Side-chain swaps in a minibinder for a peptidase M20 protein

The target is a peptidase M20 dimerisation domain-containing protein from the Terrabacteria group.

Target sequence: MPIAPDPVALLSRLIAIDSVNPELSPSGAGETAIADFCGDWLSSHGFEVHRLEKRPGRPSLVAIARGAGGGRSLMLNGHLDTVGLAGYDGEPLDPLLREGKMFGRGAFDMKSGVAAMMTAAVRATAQRRLRGDVILACVADEEHSSLGTEEVHRLLVGGGGDLLLQVA

Starting binder: GIEIYESENFVVVDFDIHDLEKGEEVVVPLDDEDEDLTIIIKKDEDGEVSVSIYVDDDKLVKVSFQ

Structure prediction before any mutation:
Amino acid sequence: MPIAPDPVALLSRLIAIDSVNPELSPSGAGETAIADFCGDWLSSHGFEVHRLEKRPGRPSLVAIARGAGGGRSLMLNGHLDTVGLAGYDGEPLDPLLREGKMFGRGAFDMKSGVAAMMTAAVRATAQRRLRGDVILACVADEEHSSLGTEEVHRLLVGGGGDLLLQVA
Amino acid sequence: GIEIYESENFVVVDFDIHDLEKGEEVVVPLDDEDEDLTIIIKKDEDGEVSVSIYVDDDKLVKVSFQ
């Protein structure tokens, strides 16, 4: 019997991984390390993981749990990058849980949302096979969010769409 | 904000839960004919954000942050 993933534990892991957007801070590490972690994590929980990297060092992931058919697919979309580490009061990459609150760079925007969508999707698909596919798009940044939707269309149906309108 | 987009084959939820206001609730029903899956995203009056997934009226998942 697998242990259901804990969203707080996952969030702690995500905060500890530097994903500073190099377009916001030129020395930023980019999203390779966090995308590698998320990809391994999702694959270990039964998701089919696809990596998208139009710009070197800026990978996004599309992870799919295939449904039984007969329903629309659900896509949950979130970005992996953070703003820079300079000026953070404390240790930005050392997750701190204090009085029920998690602290660290990106805890608020938006690694908490990423942890929530990953754990919710894994828990739901582990308990029941849904009709539609469940898709997680973990994108490098907001500029890359339409890329995940477009790639999902290609993977599932082979068609394009108004992807820019859906994410912008 | 939490944005919901529909296409022929997808319901897309932009998961910016950090933009919710206290008391705000977003309900995402996936199937019009058989209400199989419902996602409820909310922030309560204490600031706790939760994501709940229901299948056939059974709550399968609740994930919470504060």
């Amino acid at each position: 019997m697998p242990i259901a993933p804990d969203p707080v534990a996952l969030l702690s892991r995500l905060i500890a991984i530097d994903s500073v957007n190099p377009e916001l801070s030129p020395s930023g590490a980019g999203e390779t390390a966090i995308a590698d972690f998320c990809g391994d994590w999702l694959s270990s929980h039964g998701f089919e993981v696809h990596r998208l990297e139009k710009r070197p060092g800026r990978p996004s992931l599309v992870a799919i749990a295939r449904g039984a058919g007969g329903g629309r697919s659900l896509m949950l979309n979130g970005h992996l990058d953070t703003v820079g580490l300079a000026g953070y009061d404390g240790e930005p990459l050392d997750p701190l849980l204090r009085e029920g609150k998690m602290f660290g760079r990106g805890a608020f925007d938006m690694k908490s949302g990423v942890a929530a969508m990953m754990t919710a999707a894994v828990r739901a698909t582990a308990q029941r096979r849904l009709r539609g596919d469940v898709i997680l798009a973990c994108v490098a940044d907001e500029e890359h969010s339409s890329l995940g939707t477009e790639e999902v269309h290609r993977l599932l149906v082979g068609g394009g769409g108004d992807l820019l309108l859906q994410v912008a | 904000g939490i944005e919901i987009y529909e296409s022929e084959n997808f319901v897309v939820v932009d998961f910016d839960i950090h933009d919710l206001e206290k008391g705000e609730e977003v309900v995402v029903p996936l199937d019009d004919e058989d209400e199989d899956l419902t996602i409820i995203i909310k922030k309560d009056e204490d600031g706790e954000v939760s994501v709940s997934i229901y299948v056939d009226d059974d709550k399968l998942v609740k994930v919470s942050f504060q």

All structures and outcomes here are computed predictions, and none has been tested experimentally.

1. Q: Binder strand residue Y5 packs against target Q166 and V167, while V51 grazes target A116 and A120. What does Y5V/V51A do?
A: Computed binding drops sharply, so the starting binder remains the best design so far. The model cannot place the variant reliably. Both swaps remove hydrophobic bulk, which may weaken the interface or the binder's own core.

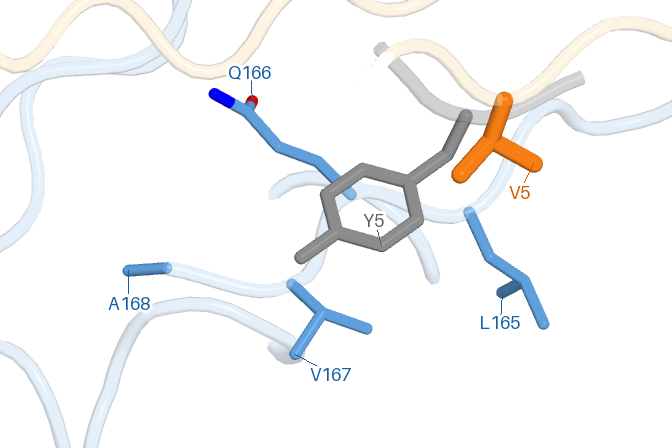
Y5V near target Q166 and V167, with the old side chain gray, the new one orange and target residues blue. The close-ups each come from a single predicted structure, whose polar contacts are dashed; the discussion ignores those that don't recur across predictions.

2. Q: On the binder's last strand, K62 makes a backbone hydrogen bond to target R123, and F65 packs against target P7, L11, S112 and A116. How does K62Q/F65R fare?
A: It is much less likely to bind, by the model, and is dropped. No dependable pose emerges. Arginine's charge probably suits this largely nonpolar helical patch poorly.

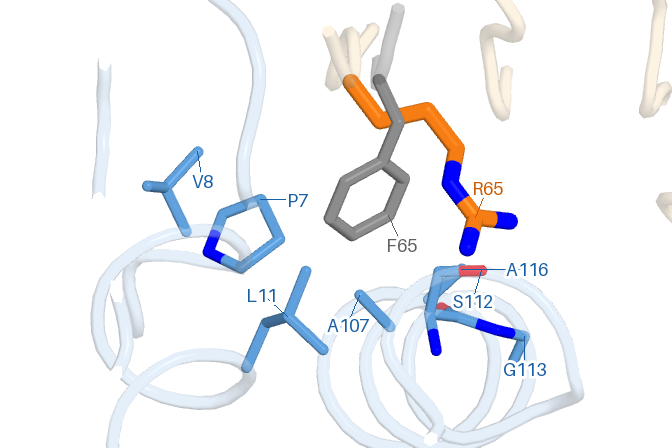
F65R, overlaid on the earlier pose, near target P7, L11, S112 and A116.

3. Q: Binder E6 forms a salt bridge with target R72, and V61 lies against helical target residues A120, R123 and A124. What follows from E6N/V61F?
A: The pair is predicted to be very harmful and is discarded. Its placement is uncertain. Asparagine forfeits the charge pairing, and phenylalanine may be too large beside the helix.

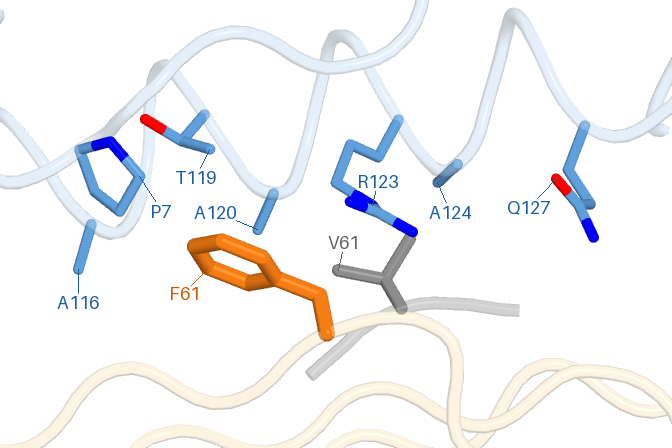
V61F beside target A120, R123 and A124.

4. Q: Binder Y5 touches target Q166 and V167, and V11 pairs through its backbone with target strand residues S73 and M75. What about Y5Q/V11Y?
A: It scores below the best design so far and is not kept. Y11 retains the pairing and adds packing and a hydrogen bond with target R72, but Q5 finds no lasting contact. Losing the aromatic packing at position 5 may outweigh those gains.

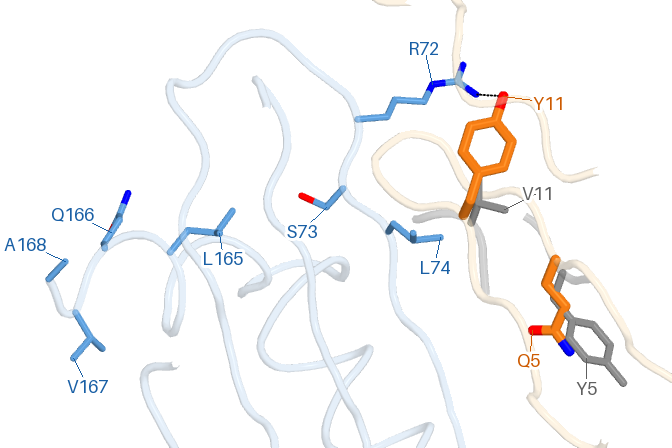
V11Y and Y5Q near target R72, S73, Q166 and V167.

5. Q: Binder E6 pairs with target R72, and strand residue F10 packs against target S73, V152 and L156. What is expected of E6K/F10Y?
A: Computed binding goes down, and neither swap stays. K6 has no consistent partner, and Y10 keeps only S73. Arginine probably repels the lysine, while the hydroxyl may fit badly among nonpolar side chains.

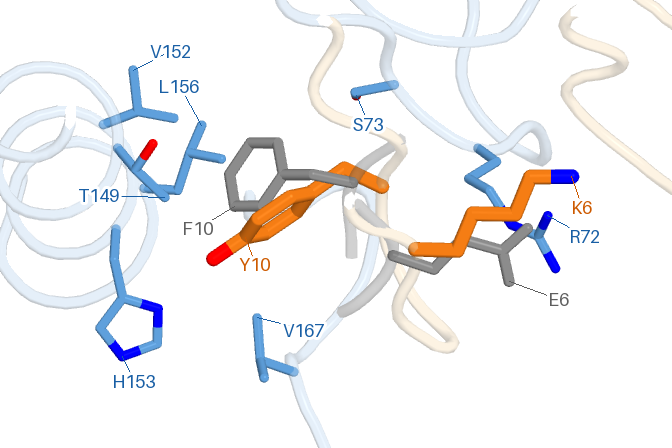
F10Y and E6K near target R72, S73, V152 and L156.

6. Q: Binder strand residue L37 touches target L130, and V63 nestles among target P7, A116, T119 and A120. How does L37P/V63L do?
A: It is predicted to destabilize the complex greatly and is set aside. The model settles on no clear arrangement. Proline removes a backbone hydrogen-bond donor from a strand, and leucine may crowd the helix.

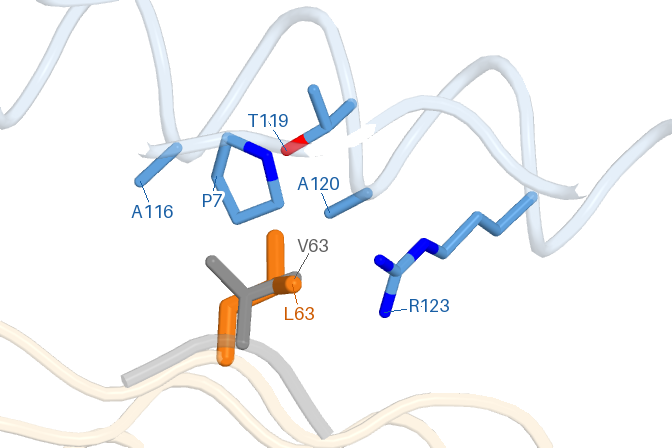
V63L among target P7, A116, T119 and A120.

7. Q: Binder loop residue D32 brushes target R72, and V51 lightly touches target A116 and A120. What happens with D32P/V51D?
A: The variant scores far below the best design so far and is dropped, with no trustworthy pose. Such light contacts explain little, though a charge at 51 or a stiffened loop could disturb the binder's fold.

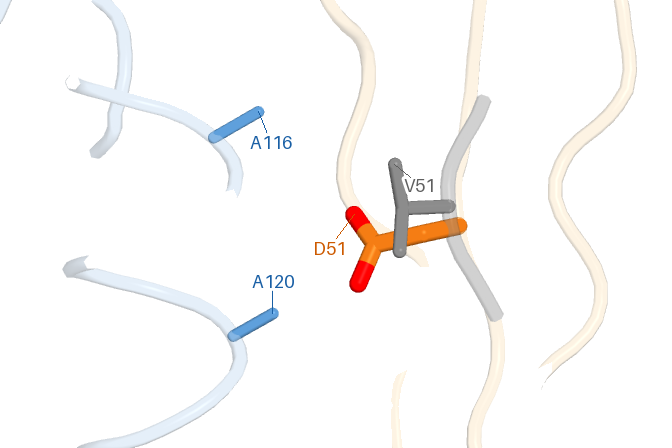
V51D, overlaid on the earlier pose, near target A116 and A120.

8. Q: Binder loop residue S7 skims target R72 and Q166, while V13 packs on target L76 and shares backbone hydrogen bonds with M75 and N77. What does S7E/V13W bring?
A: Computed binding falls steeply, so both are discarded. The binder's position becomes unclear. Tryptophan's bulk may force the paired strands apart.

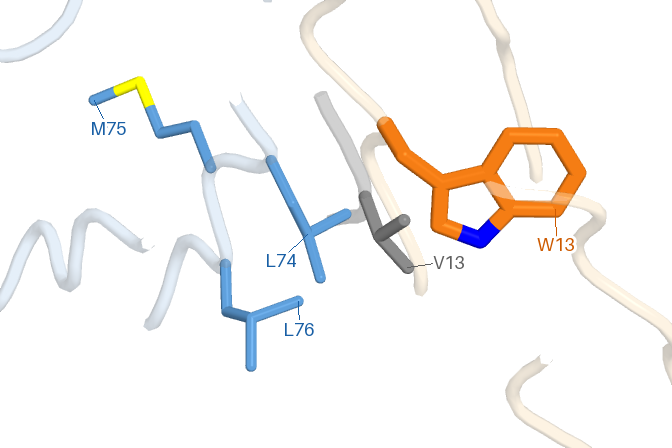
V13W, overlaid on the earlier pose, beside target L74, M75 and L76.

9. Q: Binder S7 lies just within reach of target R72 and Q166, and F65 covers target P7, L11, S112 and A116. How does S7N/F65I compare?
A: It is less likely to bind, by the model, and is not kept. N7 gains a backbone hydrogen bond to R72, and I65 trades A116 for A115. Binder F10 and F15 both lose packing, suggesting that the interface shifts, perhaps because isoleucine fills the patch less well.

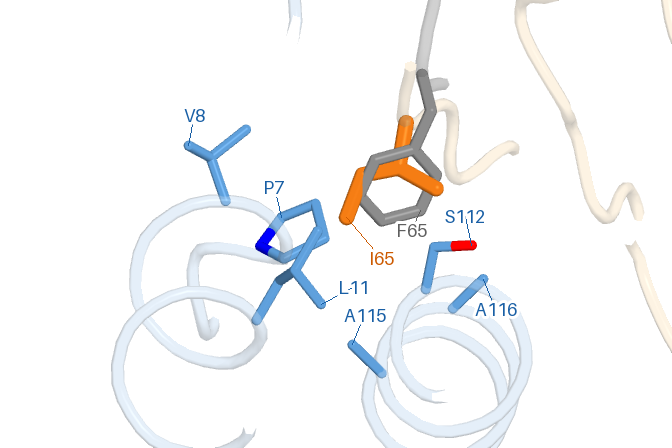
F65I near target P7, L11, S112, A115 and A116.

10. Q: Binder V13 pairs with the target strand and touches L76. Binder L60 packs against target Q127 and R128, with a backbone hydrogen bond to Q127. What comes of V13T/L60Y?
A: The swaps are predicted to be severely harmful together and are dropped. No convincing complex forms. Threonine puts a hydroxyl beside nonpolar L76, and tyrosine may be too bulky at the helix end.

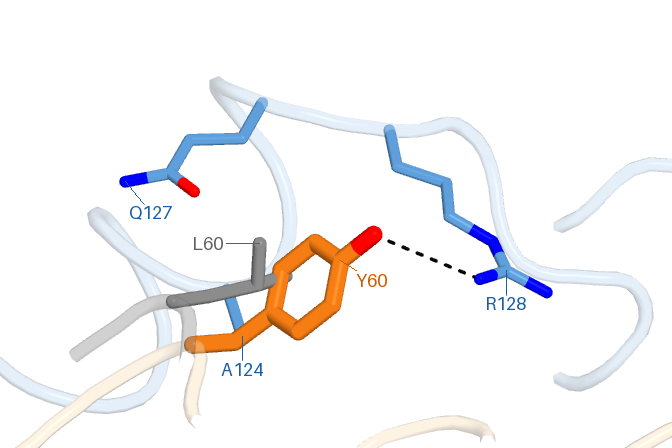
L60Y beside target A124, Q127 and R128.

11. Q: Binder L37 rests on target L130, and V61 on target A120, R123 and A124. What does L37D/V61I do?
A: Computed binding goes far down, and neither is retained. The pose is unreliable. Aspartate against leucine seems the likelier problem, although isoleucine's extra carbon could also crowd the helix.

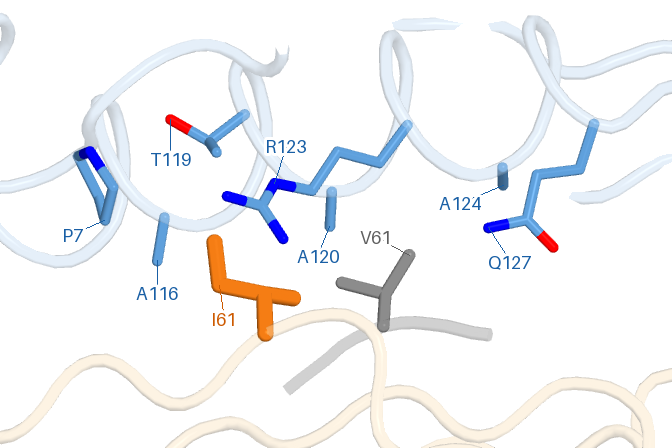
V61I beside target A120, R123 and A124.

12. Q: Binder E6 makes its salt bridge to target R72, and K62 its backbone hydrogen bond to target R123. How does E6S/K62D fare?
A: It scores far lower and is discarded, with its binding mode unresolved. Serine cannot replace the salt bridge, and aspartate, which tends to disfavor strands, may unsettle the backbone at 62.

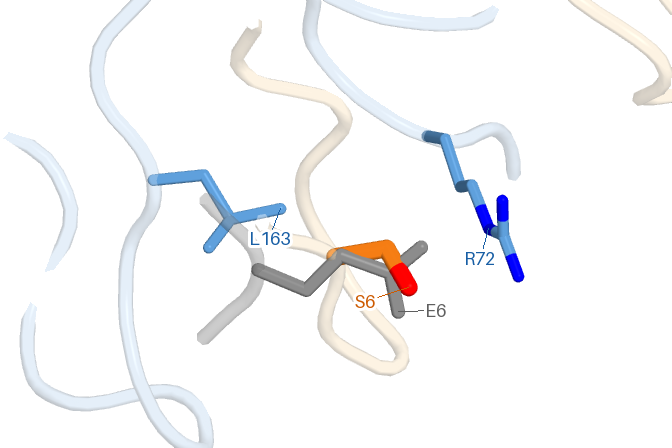
E6S near target R72 and L163.

13. Q: Binder S7 grazes target R72 and Q166, and L60 leans on target Q127 and R128. What follows from S7N/L60A?
A: The pair is predicted to destabilize the complex strongly and is dropped. The model cannot position it with confidence. S7N kept a pose in round 9, which casts suspicion on the packing lost with alanine.

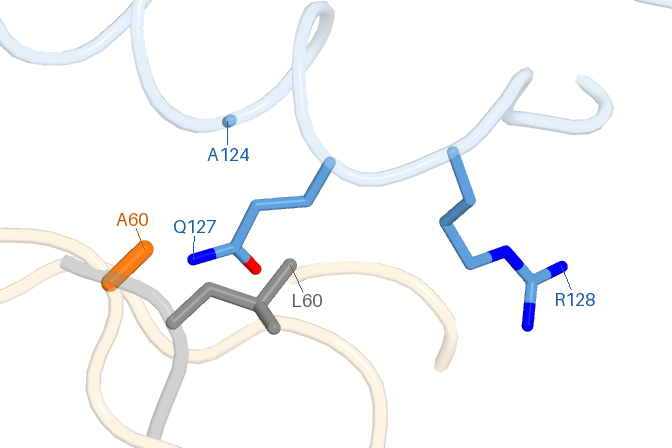
L60A near target A124, Q127 and R128.

14. Q: Binder V11 pairs with the backbone of target S73 and M75, and L37 contacts target L130. What about V11L/L37A?
A: It is far less likely to bind, by the model, and is not kept. No firm pose appears. Position 11 held its pairing even as tyrosine, so shortening L37 seems the likelier cause.

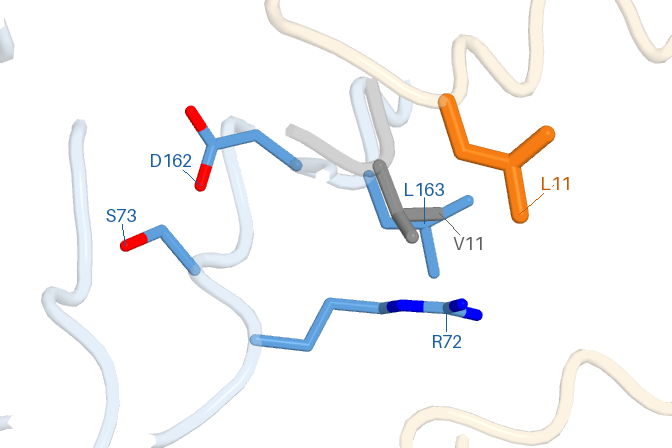
V11L near target R72, S73 and L163.

15. Q: Binder S7 sits at the fringe of target R72 and Q166, and loop residue L30 packs against target L74. What does S7G/L30K do?
A: Computed binding goes down, and both are set aside. The placement is doubtful. Lysine brings charge to a nonpolar contact, and glycine may loosen its loop.

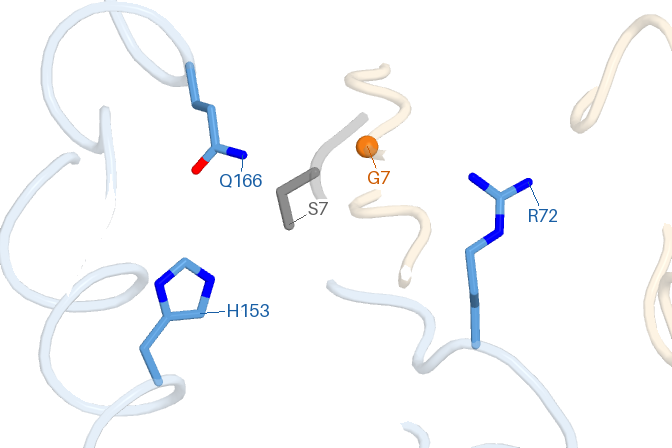
S7G, overlaid on the earlier pose, near target R72, H153 and Q166.

16. Q: Binder L30 touches target L74, and V63 fits among target P7, A116, T119 and A120. How does L30W/V63N do?
A: It is predicted to be highly harmful and is discarded, yielding no credible pose. Tryptophan may overfill its space, while asparagine's amide would probably lack partners on this mostly nonpolar surface.

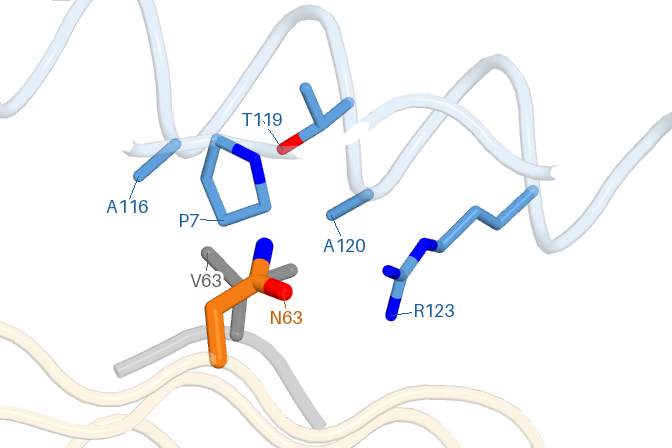
V63N, overlaid on the earlier pose, among target P7, A116, T119 and A120.

17. Q: Binder loop residue N9 shares a backbone hydrogen bond with target S73, and L30 packs against target L74. What comes of N9D/L30I?
A: Computed binding goes up, making this the best design so far. D9 keeps the backbone bond. I30 retains L74 and adds packing and a backbone hydrogen bond with target R72, while binder D31 now engages target G71 and R72. Binder F10 loses target V152, and binder D56 its salt bridge to target R128. Isoleucine may seat the loop better, or aspartate may suit the nearby arginine; their effects cannot be separated.

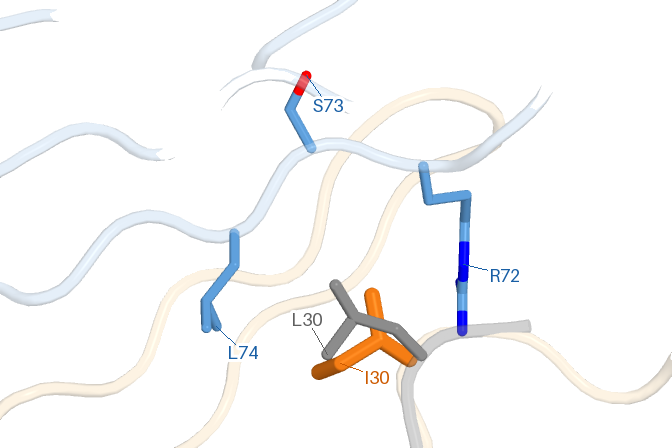
L30I beside target R72, S73 and L74.

18. Q: Binder loop residue F15 now packs against target L76, G113 and M117 and pairs with the N77 backbone. Binder L60 touches target A124, Q127 and R128. What does F15M/L60I do?
A: The pair is predicted to be helpful, and both swaps join the best design so far. M15 keeps L76, M117 and the backbone bond but leaves G113. I60 keeps A124 and R128 but loses its packing and hydrogen bond with Q127. Elsewhere, binder F10 gains target V152 and H153, and F65 gains target L11. Flexible methionine or strand-favoring isoleucine may let these aromatics settle more closely.

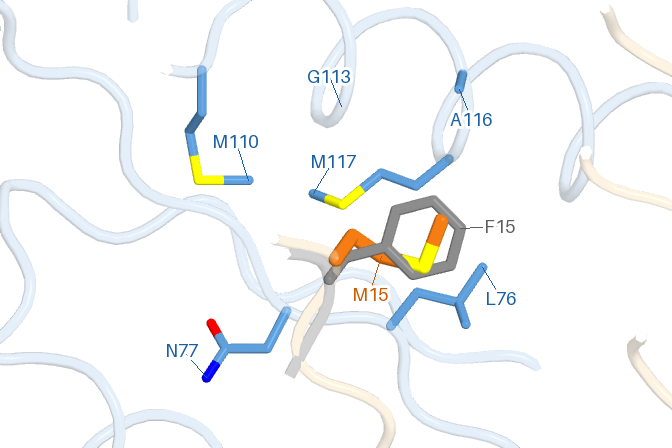
F15M near target L76, N77, G113 and M117.

19. Q: Binder loop residue D31 touches target G71, hydrogen-bonds to the R72 backbone and forms a salt bridge with R131, which binder E35 just reaches. How does D31K/E35Q fare?
A: Computed binding is essentially unchanged, and the swaps are not carried forward. K31 only grazes R72, but Q35 packs against target L130 and R131 and hydrogen-bonds to the R131 backbone. Binder D34 takes over the salt bridge, so the loop appears to compensate.

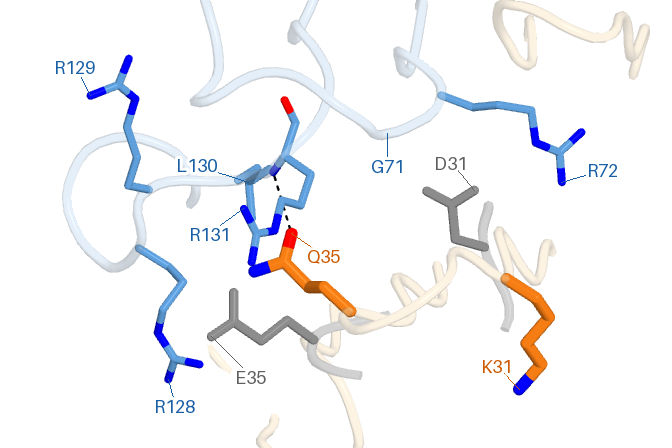
E35Q and D31K near target G71, R72, L130 and R131.

The best design overall comes from round 18 and carries N9D/F15M/L30I/L60I. It scores far above the start, with a confidently predicted interface.

Final binder: GIEIYESEDFVVVDMDIHDLEKGEEVVVPIDDEDEDLTIIIKKDEDGEVSVSIYVDDDKIVKVSFQ

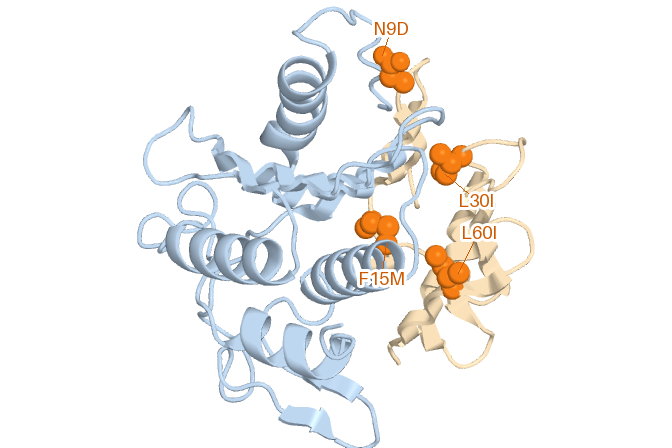
The final complex, with the target pale blue, the binder pale orange and side chains that differ from the start as orange spheres.

The predictions favor a binder whose backbone at 9, 11, 13 and 15 pairs with target S73, M75 and N77, supported by nonpolar side chains: phenylalanine at 10, valine at 13 and methionine at 15. Against the target's helices, they favor compact V61 and V63, isoleucine at 60 and aromatic F65. Binder I30 and L37 cover target L74 and L130, Y5 packs near target V167, and acidic E6 meets target R72. The loop positions 31 and 35 appear more tolerant.

Every round changes two residues, so lessons about single positions are inferences. The predictions argue against charged or polar groups at the nonpolar contacts, large rings at 13, 30, 60 or 61, shrinking the side chains at 5, 37 or 60, and giving up the acid at 6.